# Interface mutations in a nanobody against a DUF6299 protein

The target is a DUF6299 domain-containing protein.

Target sequence: MSLRPALGVAATAALALFAATPSTPAAADSNQSVTADSNQSVTVDPSGRIAADGTITLTGTYRCSDNTGPVFISSTIAQDSPLVRYGIGGSRAVCDGQAHRWENIGKPRNRVLKEGTAQVEATLMELRPQGGLPLPAFLATQRQDVVLAKS

Starting nanobody, numbered sequentially rather than by an antibody scheme: QLQLVETGGGLVKPGGSLRLSCVVSGFTVSNGTLAWVRQAPGKELEWVSTIFNMLGITYYEDSVRGRFTISTDNAKNTLYLQMSSLKPEDTAVYYCARISFSREEPWGEVDPWGQGTQVTVSS

In silico complex, binder last:
Amino acid sequence: MSLRPALGVAATAALALFAATPSTPAAADSNQSVTADSNQSVTVDPSGRIAADGTITLTGTYRCSDNTGPVFISSTIAQDSPLVRYGIGGSRAVCDGQAHRWENIGKPRNRVLKEGTAQVEATLMELRPQGGLPLPAFLATQRQDVVLAKS
Amino acid sequence: QLQLVETGGGLVKPGGSLRLSCVVSGFTVSNGTLAWVRQAPGKELEWVSTIFNMLGITYYEDSVRGRFTISTDNAKNTLYLQMSSLKPEDTAVYYCARISFSREEPWGEVDPWGQGTQVTVSS
Repeated sequence: MSLRPALGVAATAALALFAATPSTPAAADSNQSVTADSNQSVTVDPSGRIAADGTITLTGTYRCSDNTGPVFISSTIAQDSPLVRYGIGGSRAVCDGQAHRWENIGKPRNRVLKEGTAQVEATLMELRPQGGLPLPAFLATQRQDVVLAKS
Repeated sequence: QLQLVETGGGLVKPGGSLRLSCVVSGFTVSNGTLAWVRQAPGKELEWVSTIFNMLGITYYEDSVRGRFTISTDNAKNTLYLQMSSLKPEDTAVYYCARISFSREEPWGEVDPWGQGTQVTVSS
């Protein structure tokens, strides 16, 4: 008897559709926010920090409530190419319906990021049990251009 | 091709320790979401721990929290499970898995599946 589980489900990553925001002229459409409902939100502050050793600090706000599993604020950052993204930490959320601040700290290898504009995406993510497995459910997402400044 | 090969199991007394390894080829662990699952004789698969590498997040099933540590070595493209304070209830075949997900199919296919590695905790 094979010991393999019979859970041969081909996974296709579901991409949340990003709602278009009212635009300003030209290239201003880089900032977008997607929310599952009004009780869940996440923002990214437009300023971030980069230390001399390449350590990145990102901050923002969030709100969540009526959750069944643990919730995290995840963040990723891109700078020179929008196709190459680096993970910048994850923080555990407090989901009591009140607004809170989040802070994620991370250090991409070889100091690949520099002062100046970078594109950050923050995601409010719940781990929900599905057949006993804690799987991601995406509650809210915001993209934000962030200016990295020396700290 | 994708391969996940588990090693490091064995027979250990209660209170003992083992480190399981999962050598990965065909994708890069540093960008992946990876998990350990286990199956005791006659029971369903049970999730043990997940690491979200790009997020720096680890998460554990309640009964193993504080005793097990999930980690990766990106240079060796290897996932680890350090197990300590082992109990007879931890006896199982342990498998590593990649987690892919969507709204419609929240758990992805693990392919290939190795034979797993047997952990037996017995006095």

All structures are computed, and each outcome comes from comparing predicted interfaces rather than from measurement.

## 1. F101Y, E105S and P106S

F101Y, E105S and P106S in the binder's CDR3 strengthen predicted binding. Tyrosine 101 rests on target P136 and F138 just as phenylalanine does, while positions 105 and 106 have no stable partner before or after. The pose shifts, but these contacts do not explain the gain. All three mutations enter the working design.

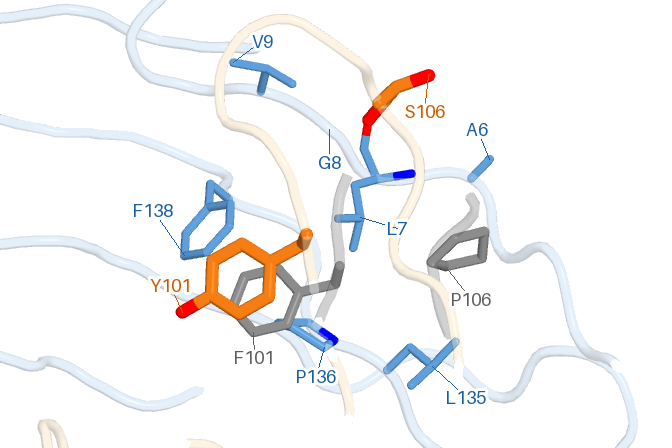
F101Y and P106S near target L135, P136 and F138, with old side chains gray, new ones orange and target residues blue. These views use one predicted model apiece and draw its polar contacts as dashes; some don't hold up in repeat predictions, and the text doesn't count them.

## 2. S106P and W107T

Should S106P and W107T be adopted, the target is expected to be held far more weakly. Binder W107 lies against target R4 beforehand, and the variant cannot be placed reliably. Either losing the indole or stiffening CDR3 with proline could be responsible. The pair is set aside.

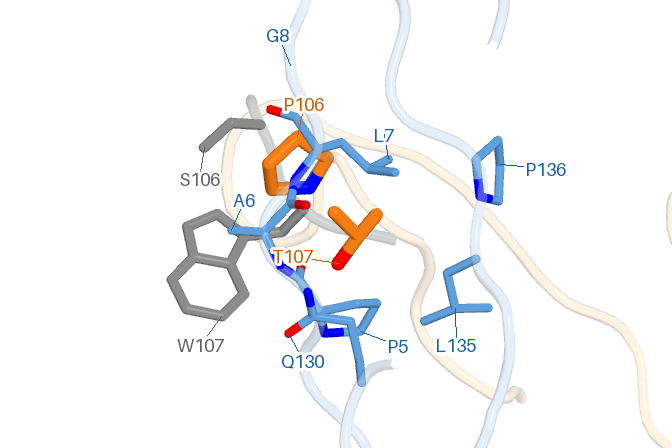
S106P and W107T overlaid on the earlier pose, near target L7, Q130 and P136.

## 3. M54L and L55Y

After M54L and L55Y in CDR2, modelled binding moves upward. Methionine 54 only grazes target T76, R85 and G87, whereas leucine settles on G87. Tyrosine 55 keeps the contact with target S74 and the backbone hydrogen bond to G90, and exchanges M125 for T76 as the pose shifts. A flat ring may suit these small strand residues, though neither mutation is tested alone. Both are kept.

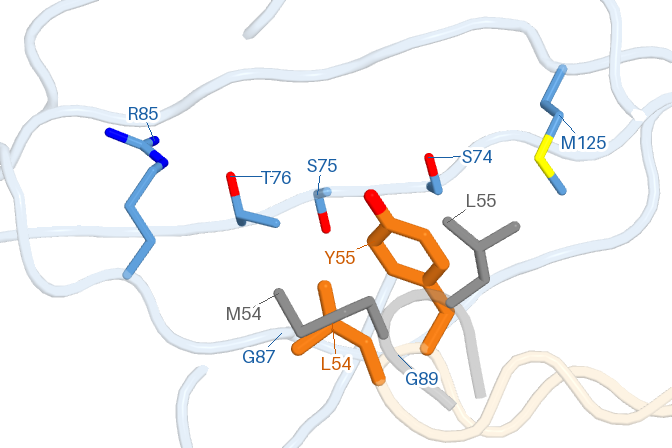
M54L and L55Y beside target S74, T76, G87 and M125.

## 4. R103S and V110W

For R103S and V110W in CDR3, the prediction is much worse. Binder R103 forms a salt bridge with target E121 and leans on F138, while binder V110 brushes target L133 and L135. Serine cannot supply that charge, and tryptophan may be too bulky, but without a dependable pose both explanations are tentative. Neither mutation is retained.

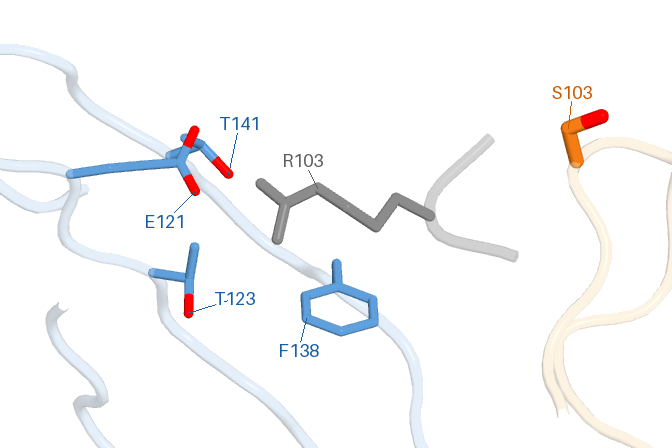
R103S overlaid on the earlier pose, with target E121, T123, F138 and T141.

## 5. Y101N and S106R

With Y101N and S106R installed, the nanobody is predicted to be a far inferior binder. Asparagine removes the ring that covers target P136 and F138, and arginine puts a long, charged side chain where serine skims P136, A137 and F138. Both seem ill suited to this nonpolar patch, although no reliable pose emerges to show it. The working design stands.

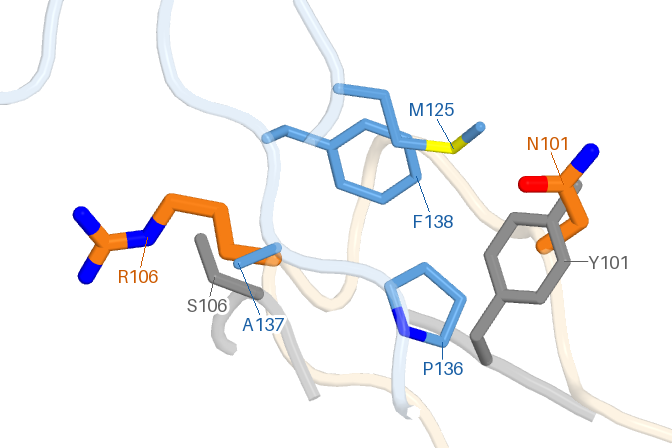
Y101N and S106R near target P136, A137 and F138.

## 6. F52W and Y55S

In silico, F52W and Y55S in CDR2 should lower affinity sharply. Binder F52 sits against target M125, L127 and P136, where a larger ring may not fit, and serine 55 would probably cover less of target S74 and T76 than tyrosine does. The variant's placement is uncertain, and both mutations are dropped.

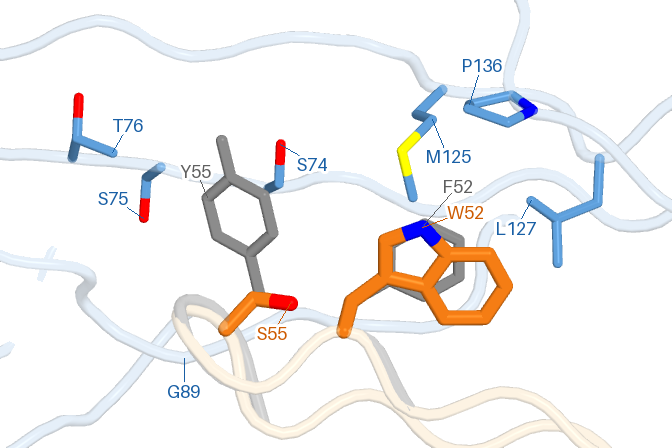
F52W and Y55S overlaid on the earlier pose, with target S74, T76, M125 and L127.

## 7. Y101F and W107T

Y101F and W107T strengthen computed binding. Phenylalanine 101 preserves the packing on target P136 and F138, so that contact needs no hydroxyl. Binder W107, by now against target R128 and Q130, gives way to a threonine with no lasting contact. The pose shifts, bringing binder L54 onto target T76 and binder I57 onto target M125. Both mutations are carried forward. Since W107T is tolerated here, proline becomes the likelier cause of the loss in step 2, though the backgrounds differ.

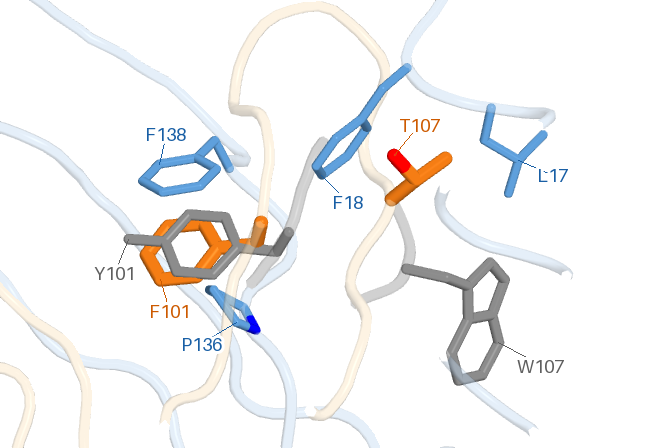
Y101F and W107T near target L17, F18, P136 and F138, with the old binder overlaid on the new pose.

## 8. L54H and Y59W

Should L54H and Y59W be adopted in CDR2, the target is predicted to be held more weakly. The more polar histidine scarcely reaches target T76, on which leucine packs. Tryptophan 59 retains target P70 and L127 but trades P134 for F72. Looser packing at position 54 is a plausible cause, and neither mutation is kept.

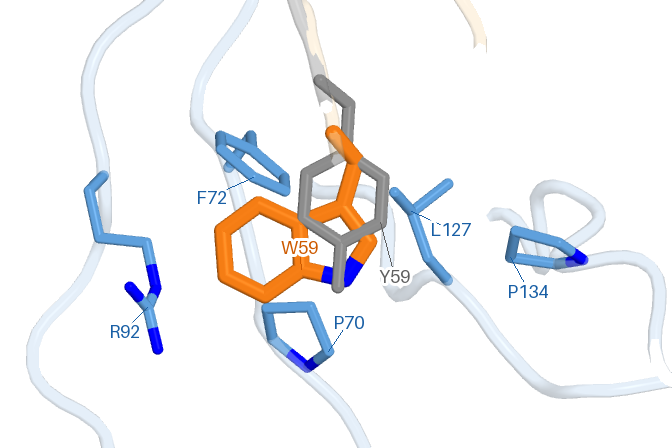
Y59W among target P70, F72, L127 and P134.

## 9. N31L, I99L and F101Y

After N31L, I99L and F101Y, modelled binding moves steeply downward. In CDR1, position 31 loses a faint contact with target R85. In CDR3, leucine 99 fails to reproduce isoleucine's packing on target L133, and tyrosine 101 holds F138 but not P136. CDR2 shifts toward target G87 and G90, giving up contacts with M125 and F138. Lost hydrophobic packing probably matters, but F101Y also belongs to the gain in step 1 and cannot simply be blamed. All three are discarded.

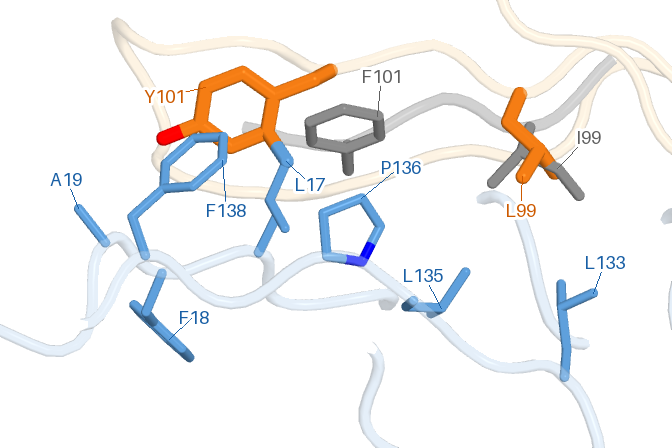
I99L and F101Y near target L133, L135, P136 and F138.

## 10. Y59W, R103F and G108Y

For Y59W, R103F and G108Y, the prediction is essentially no difference. Tryptophan 59 again swaps target P134 for F72. Phenylalanine 103 forfeits arginine's salt bridge to target E121 and hydrogen bond to T141, but lies on P136 and F138. Tyrosine 108, replacing a glycine that skims target L135, meets L133 and hydrogen-bonds to the G131 backbone. These new contacts may offset the lost ones. The working design is unchanged.

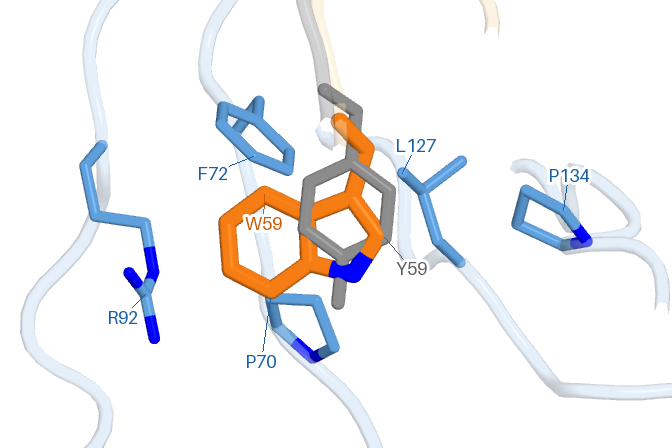
Y59W with target P70, F72, R92, L127 and P134.

## 11. E104T and S105E

With E104T and S105E installed, the nanobody is expected to be a superior binder. The pair moves a negative charge one place along CDR3, and the pose shifts. Neither position touches the target consistently before or after, so the contacts leave the gain unexplained. Both mutations join the working design.

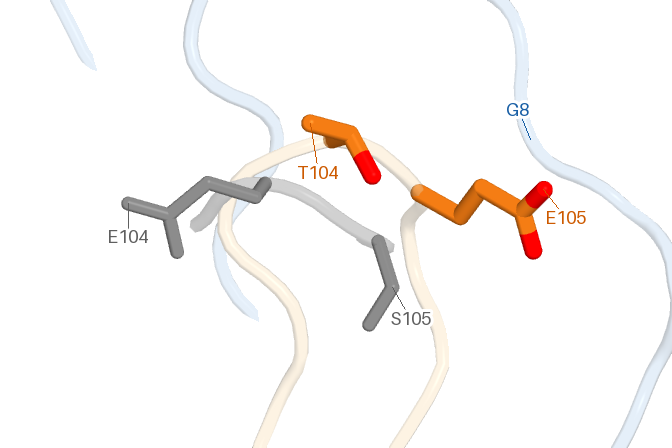
E104T and S105E near target G8, with the old binder overlaid on the new pose.

## 12. L54N and F101M

In silico, L54N and F101M should lower affinity greatly. Asparagine 54 replaces leucine's packing on target T76 with glancing contacts to T76 and G87. Methionine 101 still reaches target P136 and F138, but offers them no flat aromatic face. In the shifted pose, binder R103 also loses its salt bridge to target E121, which may add to the cost. Neither mutation is adopted.

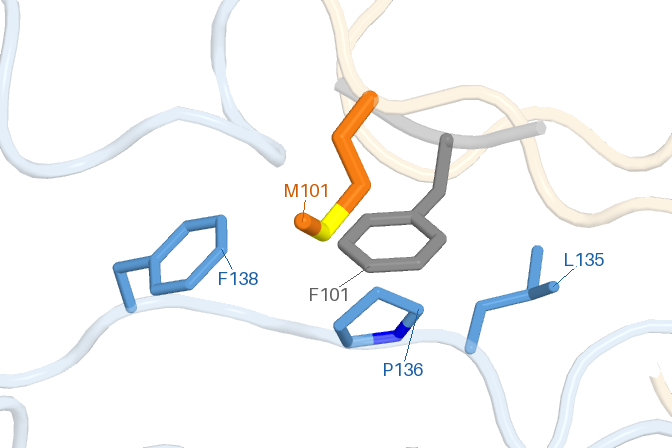
F101M beside target L135, P136 and F138.

## 13. N53P and S106I

N53P and S106I weaken predicted binding. Position 53 has no stable target contact in either form. Isoleucine 106 keeps the backbone hydrogen bond to target Q130 and adds packing on R128 and A137, so the contacts do not account for the decline. Proline might strain CDR2, but its effect is not isolated. Both are left behind.

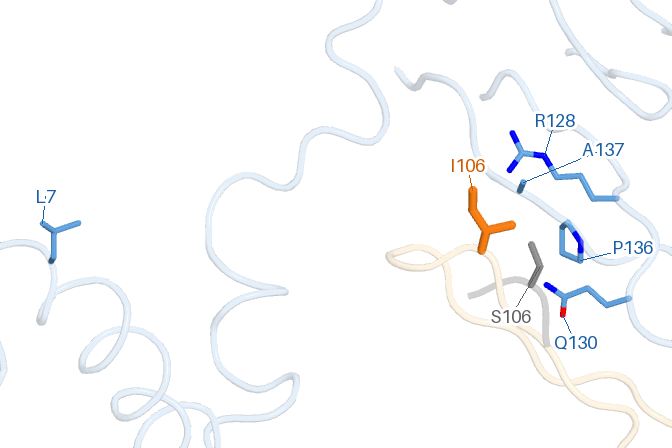
S106I near target R128, Q130 and A137.

## 14. I57W and Y59L

Should I57W and Y59L be adopted, the target is expected to be held much more weakly. Isoleucine 57 sits on target F72 and M125, whereas tryptophan spreads over S74, T76, T123, M125 and F138 and hydrogen-bonds to the S75 backbone. Leucine 59 meets only target F72, abandoning P70, L127 and P134. The binder takes a different pose, suggesting that this redistribution of bulk does not fit the earlier one. The working design stays.

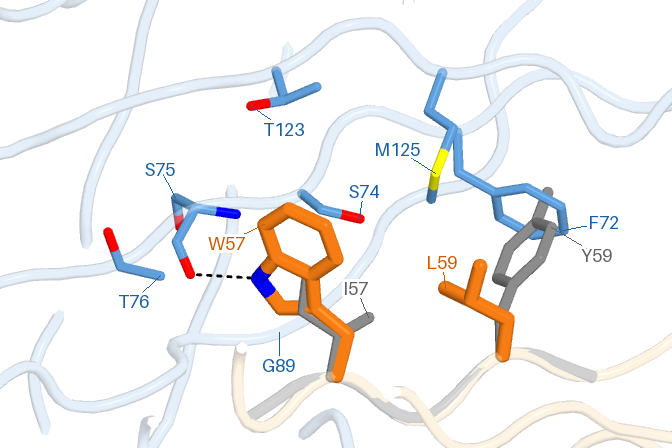
I57W and Y59L near target F72, S74, T76 and M125, with the old binder overlaid on the new pose.

## 15. L54K and E105Q

After L54K and E105Q, modelled binding falls far below that of the working design. Lysine 54 loses leucine's hold on target T76, and the binder docks differently, while position 105 remains without a steady partner. The cost of burying a charge at position 54 is a reasonable explanation. Neither mutation is kept.

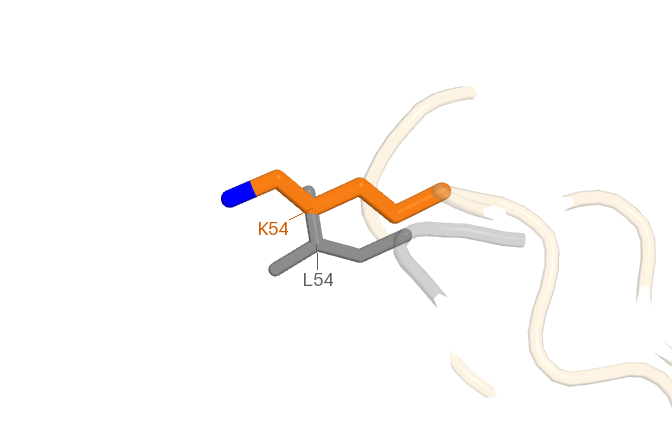
L54K with the old binder overlaid on the new pose and no target residue near enough to draw.

## 16. Y55F, S102Y and V110I

For Y55F, S102Y and V110I, the prediction is much worse. Phenylalanine 55 stays on target S74 and M125 but loses F138, and its backbone hydrogen bond moves from S74 to G90. Position 102 remains marginal near target F138, position 110 loses its slight touch on target L133, and binder I57 leaves target M125. The tyrosine hydroxyl may help seat CDR2, although the CDR3 mutations could also contribute. All three are dropped.

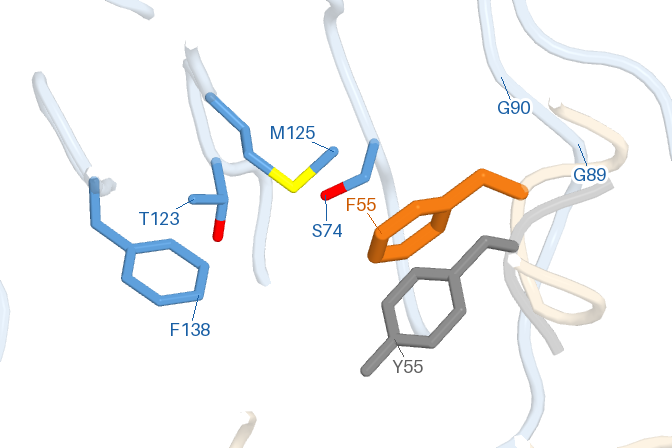
Y55F among target S74, G90, M125 and F138.

## 17. Y55I and I57L

With Y55I and I57L installed, the nanobody is predicted to bind far less well. In a different pose, isoleucine 55 touches target S74 and G89, without tyrosine's hydrogen bond or its reach to M125 and F138. Leucine 57 retains target F72 but loses M125. Shape therefore seems to matter here as well as hydrophobicity. Neither mutation is carried forward.

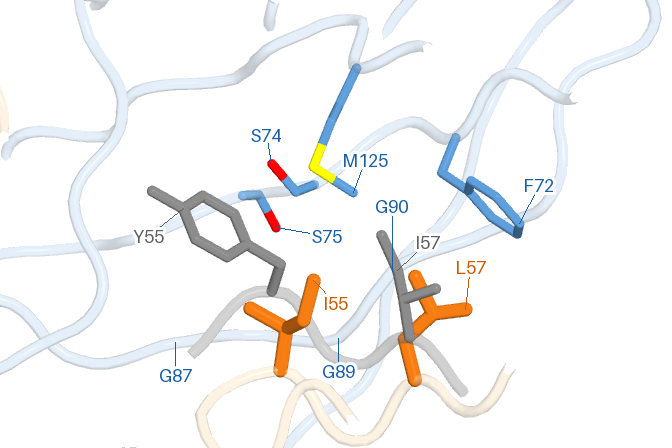
Y55I and I57L near target F72, S74, G89 and M125, with the old binder overlaid on the new pose.

## The preferred design and its interface

The working design from step 11 ranks highest, far above the start, and its interface is predicted with confidence. It carries M54L, L55Y, E104T, P106S and W107T, with positions 101 and 105 back at their starting residues.

Final sequence: QLQLVETGGGLVKPGGSLRLSCVVSGFTVSNGTLAWVRQAPGKELEWVSTIFNLYGITYYEDSVRGRFTISTDNAKNTLYLQMSSLKPEDTAVYYCARISFSRTESTGEVDPWGQGTQVTVSS

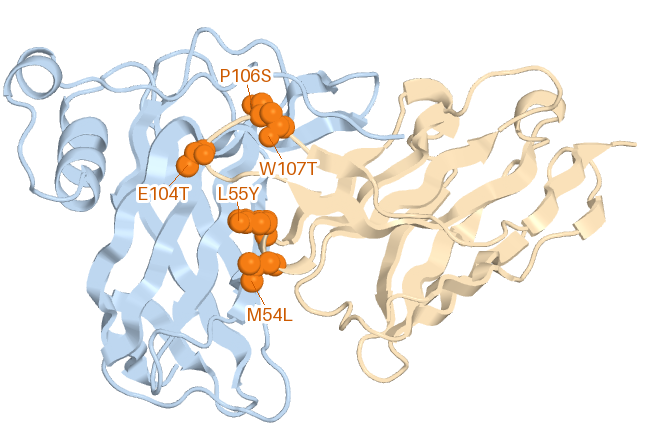
The final complex, with the target pale blue, the binder pale orange and side chains that differ from the start as orange spheres.

The predictions favor a largely hydrophobic surface laid across the target's strands. In CDR2, this means phenylalanine 52 on target L127 and P136, leucine 54 on T76, tyrosine 55 on S74, M125 and F138, isoleucine 57 on F72 and M125, and an aromatic residue 59 on P70 and L127. From the binder's framework, W47 covers target L133 and P134, and W113 meets target M1.

In CDR3, they favor isoleucine 99 against target L133 and an aromatic ring at 101, preferably phenylalanine, against P136 and F138. Arginine 103 pairs with target E121, though phenylalanine there is tolerated alongside other aromatic additions, and serine 106 makes a backbone hydrogen bond to target Q130.

The predictions disfavor variants with polar or charged residues at binder position 54, without a ring at 55, 59 or 101, with tryptophan at 52, 57 or 110, or with proline at 53 or 106. Because every step combines mutations, each of these preferences remains an inference.